# Changing a minibinder against ribosomal protein L17

The target is 50S ribosomal protein L17 from Candidatus Saccharibacteria.

Target sequence: MHRHGYKGRKFGRETDQRRALLRGLMCSLIKYQAITVTLARAKEMRRGTEKLVTIAKKGGLANRRLLISRLDNLEVADLLMDVIAPQIKRNSGYLRIERTGFRKGDHAEMATISFVDSINLDLKKEAK

Starting binder sequence: SSEESRANIEELREQFLYIMKKLEEAGASPEQKREAIAFYAKDLSDVEQYAGEAAAELTKEFRKLMASYLEAVEASQ

Predicted structure:
Amino acid sequence: MHRHGYKGRKFGRETDQRRALLRGLMCSLIKYQAITVTLARAKEMRRGTEKLVTIAKKGGLANRRLLISRLDNLEVADLLMDVIAPQIKRNSGYLRIERTGFRKGDHAEMATISFVDSINLDLKKEAK
Amino acid sequence: SSEESRANIEELREQFLYIMKKLEEAGASPEQKREAIAFYAKDLSDVEQYAGEAAAELTKEFRKLMASYLEAVEASQ
Repeated sequence: MHRHGYKGRKFGRETDQRRALLRGLMCSLIKYQAITVTLARAKEMRRGTEKLVTIAKKGGLANRRLLISRLDNLEVADLLMDVIAPQIKRNSGYLRIERTGFRKGDHAEMATISFVDSINLDLKKEAK
Repeated sequence: SSEESRANIEELREQFLYIMKKLEEAGASPEQKREAIAFYAKDLSDVEQYAGEAAAELTKEFRKLMASYLEAVEASQ
């Protein structure tokens, strides 16, 4: 029971906001294969995204439902499970982080996070 | 905090701009651009619901930015 109050308390909103941001960034990485974020954010999302890759590589309906729930995005979950995960040969270390400098955020160090394996999205392009 | 909420919105905006630049450089189709704009509009809505008034001005500016990108995409068809 959420009696002490989701409403009127500001602390839960910041945690939920951060969680929503990270979920969106993970979806973005899956959808676009490489994104540039702060180094701290790249490290956070690497952990979360690699867990999802492991789930996707296991396959099956239960794991698909878990991906959909975690990503809150059916299309991205299906992309990860049906297109990306089958092309990943590794059993761990699926993502690379490369520092790209620090600007635009007053000293925030930026990094590109991307999949180590080359992912071919031809299935989408060849969806004829 | 208010500062964290604004930083989160700014981070999302930077990500949107990066992706739109990447799509432009790759010669992405209007459909791919529309999809990206819709994707980030959803992300903004998900984050915004927890931001309160602290980030309201940034959210408003970000929506105007996305709208201008969408207008450009529609004009190209």

All structures and binding effects here are computed and have yet to be confirmed by experiment.

## Round 1: Ile9Tyr and Tyr50Ser

Ile9, in the binder's first helix, grazes target Gln17, while Tyr50, in the second, lies across target Arg13, Asp16, Gln17 and Ala20. Changing them to tyrosine and serine is predicted to be very harmful, so the starting design remains the incumbent, the best so far. No reliable complex emerges. Losing Tyr50's broad ring is a plausible cause, but either change could be responsible.

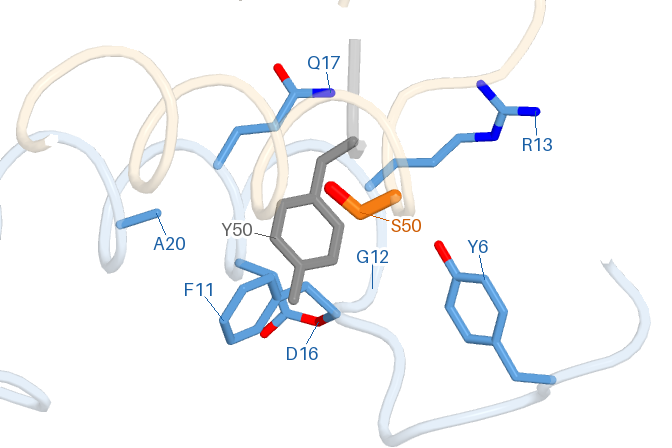
Tyr50Ser, with the old side chain gray, the new one orange, and target residues including Arg13, Asp16, Gln17 and Ala20 blue. The close-ups each come from a single predicted structure, whose polar contacts are dashed; a bond that most other predictions lack is treated as absent in the text.

## Round 2: Glu11Leu

Leucine replaces binder Glu11, which forms a salt bridge with target Arg41. The change is predicted to be harmless but offers no gain and is not kept. Leucine settles against target Leu21 and Leu25, suggesting that hydrophobic contact compensates for the lost charge pair.

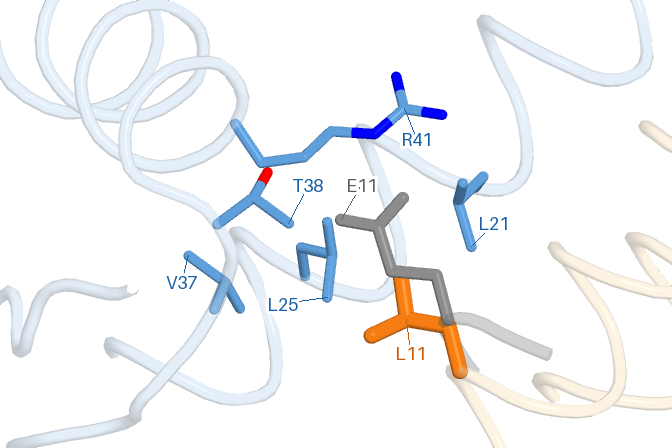
Glu11Leu near target Leu21, Leu25 and Arg41.

## Round 3: Lys42Tyr

Binder Lys42 pairs with the charge of target Asp72 and hydrogen-bonds to its backbone. Tyrosine here is expected to reduce affinity sharply. The variant cannot be placed with confidence, perhaps because a neutral ring cannot stand in for lysine's charged tip.

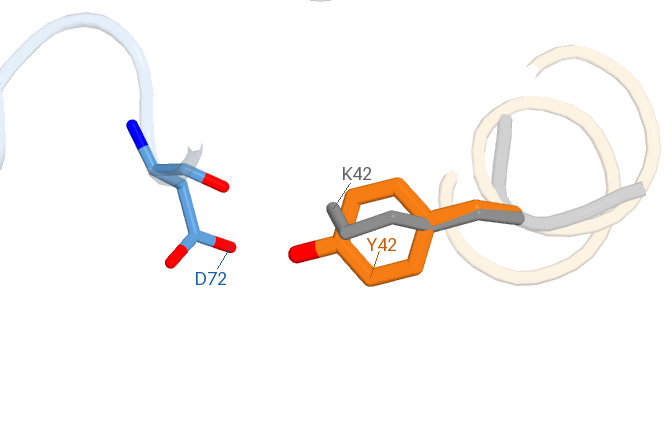
Lys42Tyr, superimposed on the incumbent's pose, beside target Asp72.

## Round 4: Asp46Trp

Binder Asp46, close to the similarly charged target Asp72, becomes tryptophan. The predicted effect is strongly negative, and the binding arrangement is uncertain. The bulky indole may cost more than any relief of repulsion provides.

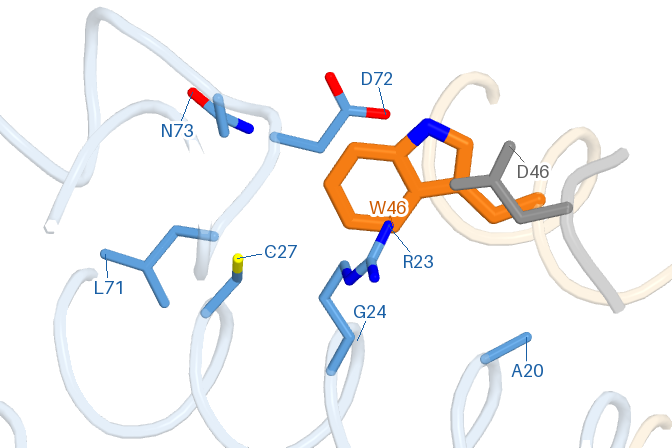
Asp46Trp near target Arg23, Leu71 and Asp72.

## Round 5: Lys22Arg

Binder Lys22 donates hydrogen bonds to the backbone of target Tyr32 and Ala34. Substituting arginine is expected to enhance affinity, and this variant becomes the incumbent. The partners stay the same, so contacts alone do not explain the gain, though arginine's branched guanidinium group may meet the carbonyls at better angles.

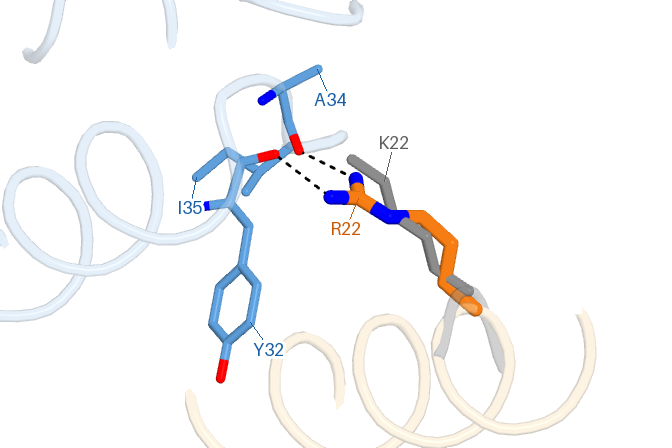
Lys22Arg with target Tyr32, Ala34 and Ile35.

## Round 6: Arg22Phe

Phenylalanine now replaces that arginine, which bonds to the target backbone at Tyr32 and Ala34. The variant is expected to be a much weaker binder, so arginine stays. The ring only brushes target Tyr32 and Leu123. Since it cannot donate hydrogen bonds as lysine and arginine do, this position appears to need a donor.

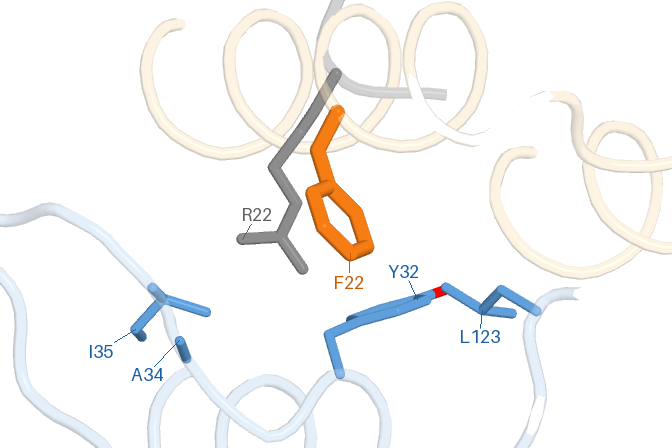
Arg22Phe with target Tyr32, Ala34 and Leu123.

## Round 7: Glu14Ser and Ala51Ser

Binder Glu14 forms a salt bridge with target Arg103, and binder Ala51, in a loop, just reaches target Gln17. Making both serine is predicted to be harmful. Ser51 hydrogen-bonds to that glutamine, while Ser14 has no lasting partner. The lost bridge may outweigh the new bond, but neither change is tested alone.

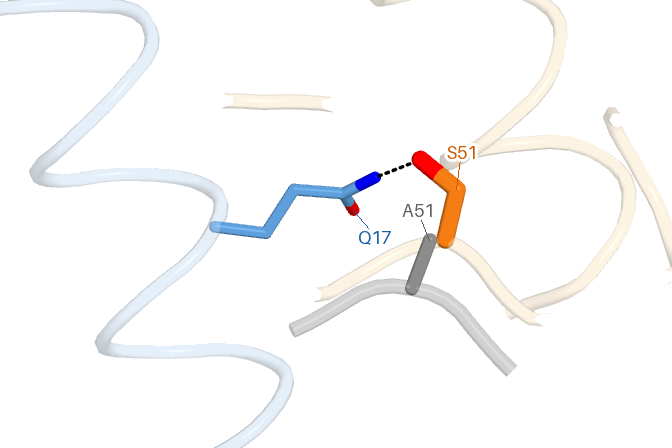
Ala51Ser beside target Gln17.

## Round 8: Glu4Arg

Binder Glu4 sits near another acid, target Glu14. Reversing its charge with arginine is expected to reduce affinity. Arg4 does form a salt bridge with target Glu14, so the contacts leave the loss unexplained. Complementary charges alone do not guarantee improvement.

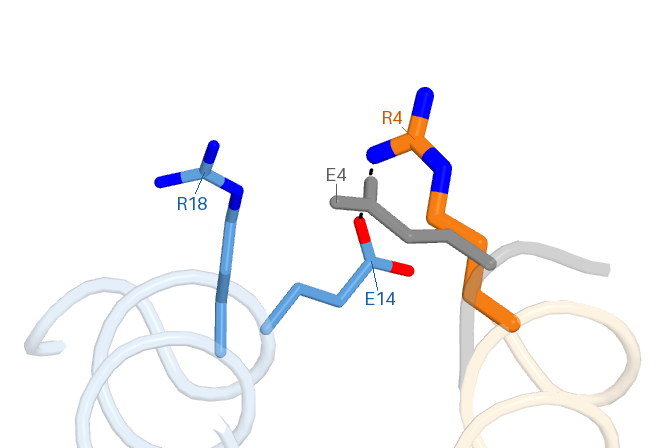
Glu4Arg near target Glu14 and Arg18.

## Round 9: Glu35Arg

Arginine replaces binder Glu35, which rests against target Lys31 in a salt bridge but also lies near target Glu75. The predicted effect is markedly negative. Arg35 finds no stable partner, even in Glu75, suggesting that attraction to the lysine matters more than repulsion from the glutamate.

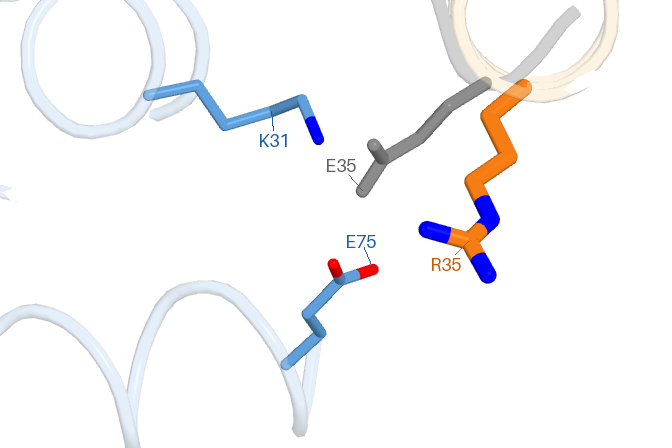
Glu35Arg with target Lys31 and Glu75.

## Round 10: Gln49Asn

Binder Gln49, in glancing contact with target Arg13, is shortened to asparagine. This is predicted to be very harmful. Asn49 makes no persistent contact, and binder Lys42 loses its bond to the target Asp72 backbone. The effect may be indirect, as Gln49's own contact hardly accounts for it.

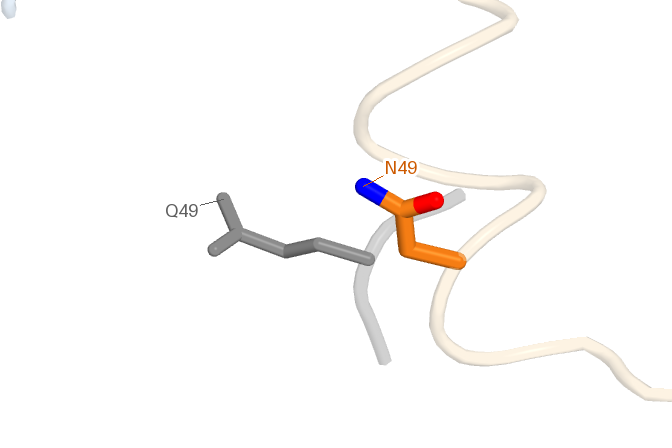
Gln49Asn, with no target residue near enough to draw.

## Round 11: Ser5Leu and Asp46Lys

Binder Ser5 hydrogen-bonds to target Gln17, and binder Asp46 neighbors target Asp72. With leucine and lysine in their places, the design is expected to be a far weaker binder. Lys46 bonds to the Asp72 backbone, but binder Lys42 stops doing so. Leu5 only skims Gln17, which also loses its hydrogen bond with binder Asn8 and packing with binder Val47. Either change may be disrupting its neighbors.

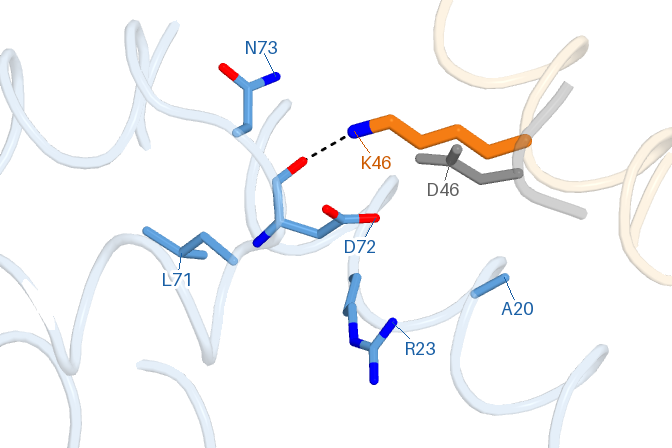
Asp46Lys near target Arg23, Asp72 and Asn73.

## Round 12: Ser5Glu

Binder Ser5, hydrogen-bonded to target Gln17, changes to glutamate. This is predicted to be helpful, and it joins Lys22Arg in the incumbent. Glu5 trades the hydrogen bond for packing against Gln17, perhaps because its longer side chain offers more surface while remaining polar.

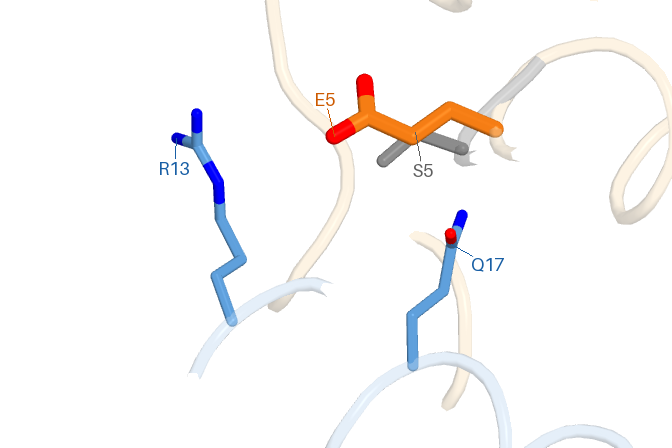
Ser5Glu beside target Arg13 and Gln17.

## Round 13: Ile19Leu

Binder Ile19, resting against target Tyr32, becomes its isomer leucine. The change is expected to reduce affinity greatly. Leucine still meets Tyr32, so the contacts give no explanation. Isoleucine's branching near the backbone may simply fit better.

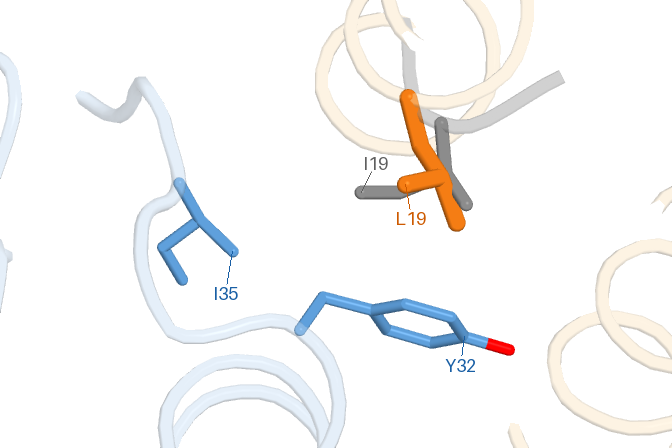
Ile19Leu with target Tyr32 and Ile35.

## Round 14: Lys42Ser

Serine replaces binder Lys42, the partner of target Asp72's side chain and backbone. The predicted effect is severely negative. Ser42 holds no target contact. With both a large and a small neutral replacement faring badly, the position seems to need reach combined with positive charge.

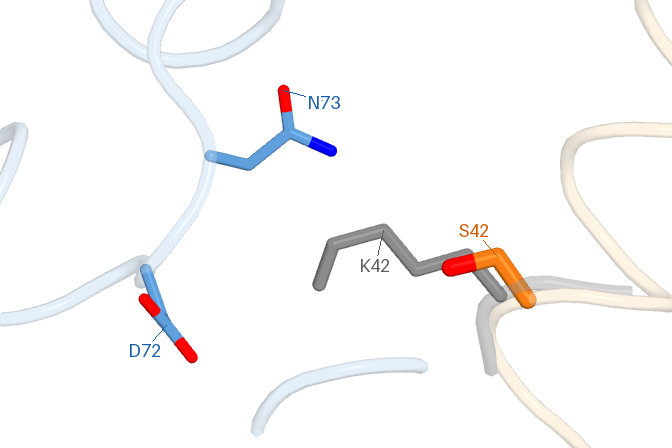
Lys42Ser near target Asp72 and Asn73.

## Round 15: Leu12Phe

Binder Leu12 makes hydrophobic contact with target Leu21. Enlarging it to phenylalanine is predicted to be highly harmful. The ring keeps that contact, but binder Tyr50 loses its packing against target Ala20. Extra bulk may shift how the helices sit on the target.

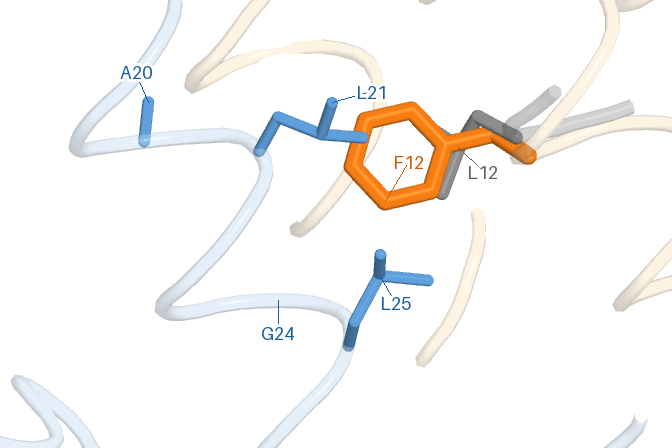
Leu12Phe with target Ala20, Leu21, Gly24 and Leu25.

## Round 16: Asn8Gln

Binder Asn8 hydrogen-bonds to target Gln17 and nestles against it and target Leu21. The glutamine variant is expected to be a weaker binder. All these contacts survive, leaving the cause unclear, though a longer side chain may cost more to immobilize.

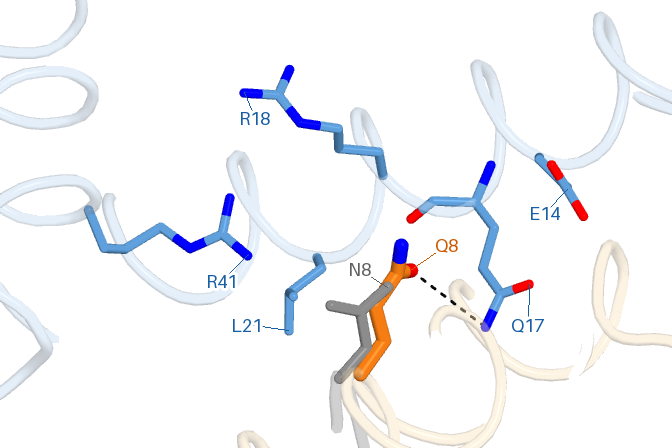
Asn8Gln near target Gln17, Arg18 and Leu21.

## Round 17: Ile9Pro and Tyr50His

Proline replaces binder Ile9, at the fringe of target Gln17, and histidine replaces binder Tyr50, which covers target Arg13, Asp16, Gln17 and Ala20. Together they are expected to reduce affinity substantially. His50 retains only Asp16 and Gln17, Pro9 has no steady partner, and binder Ser1 and Glu5 lose contacts. Proline may distort the first helix, but its effect cannot be separated from that of the smaller ring.

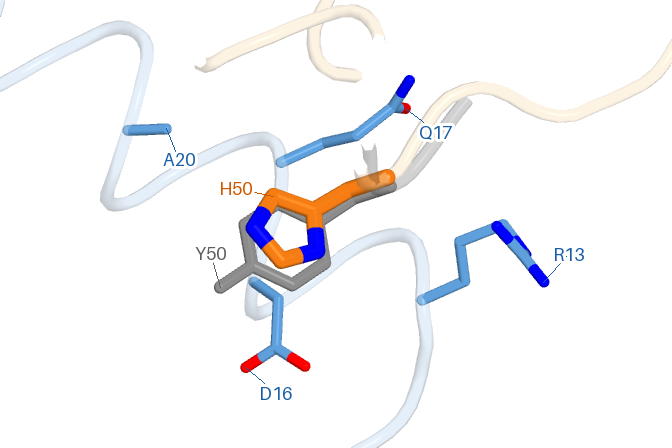
Tyr50His with target Arg13, Asp16, Gln17 and Ala20.

## Round 18: Glu11Asn

Binder Glu11, paired with target Arg41, becomes asparagine. The predicted effect is large and negative. Asn11 only grazes target Leu21, Val37 and Thr38, and binder Glu5 and Asn8 stop packing against target Gln17. Asparagine apparently supplies neither glutamate's charge nor leucine's compensating hydrophobic surface.

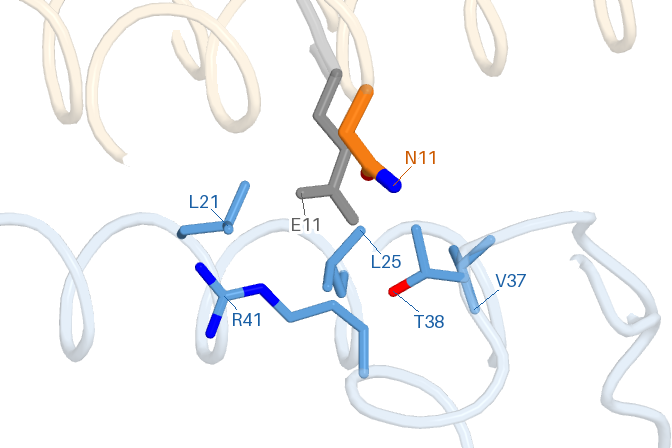
Glu11Asn near target Leu21, Val37, Thr38 and Arg41.

## Round 19: Tyr18Met and Asp43Phe

Binder Tyr18, against target Ile35, becomes methionine, and binder Asp43, over target Gly24, becomes phenylalanine. This design is expected to be a much stronger binder and becomes the incumbent. Met18 scarcely reaches target Thr36, whereas Phe43 spreads across target Leu21, Gly24 and Leu25. Glycine lacks a side chain, probably leaving a hollow beside the leucines that suits a ring better than a carboxylate. Still, the gain belongs to the pair, since neither change is tested alone.

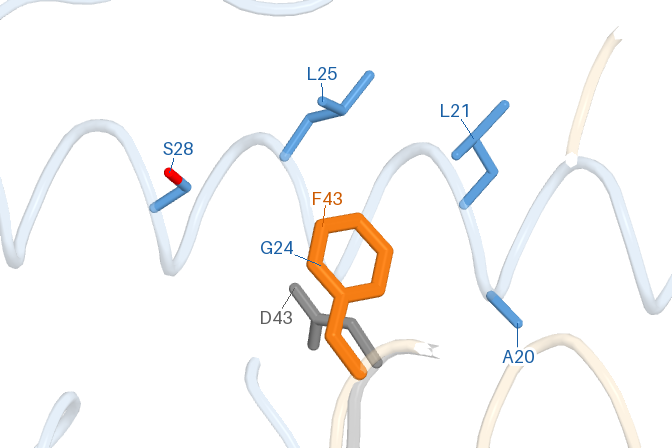
Asp43Phe with target Leu21, Gly24 and Leu25.

## The final design

The best design carries Ser5Glu, Tyr18Met, Lys22Arg and Asp43Phe, and is expected to be a far stronger binder than the starting design.

Final binder sequence: SSEEERANIEELREQFLMIMKRLEEAGASPEQKREAIAFYAKFLSDVEQYAGEAAAELTKEFRKLMASYLEAVEASQ

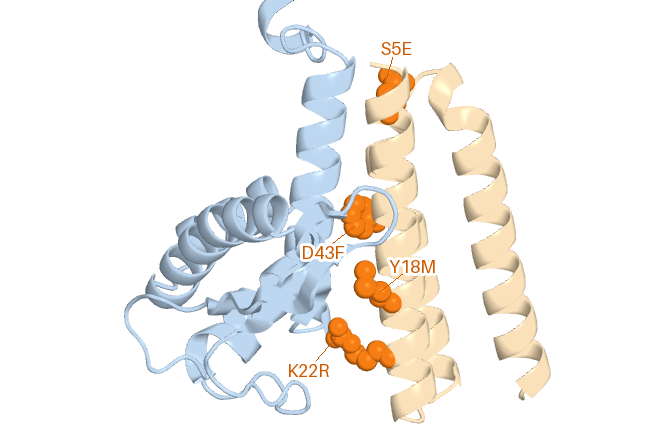
The final complex, with the target pale blue, the binder pale orange and the changed side chains as orange spheres.

## What this target wants from a binder

The predictions favor a hydrophobic center along the target helix bearing Ala20, Leu21, Gly24 and Leu25. On the binder, that means leucine at 12 and phenylalanine at 43, the latter tested only alongside methionine at 18. Isoleucine at 19 meets target Tyr32, and tyrosine at 50 appears worth keeping over target Asp16 and Gln17. Binder Gln15, Phe39, Tyr40 and Val47 also line the modelled interface but are untested.

Around this center, the predictions favor specific polar partners: binder Arg22 for the target backbone at Tyr32 and Ala34, binder Glu35 for target Lys31, binder Lys42 for target Asp72, and binder Glu5 and Asn8 for target Gln17. Binder position 11 accepts either glutamate for charge pairing or leucine for packing, but not asparagine.

The predictions disfavor aromatic rings at binder positions 12, 22, 42 and 46, and charge reversals at 4 and 35 despite the nearby target acids. Even conservative changes at binder positions 8, 19 and 49 are expected to cost affinity, so side-chain length and shape deserve as much care as chemical class.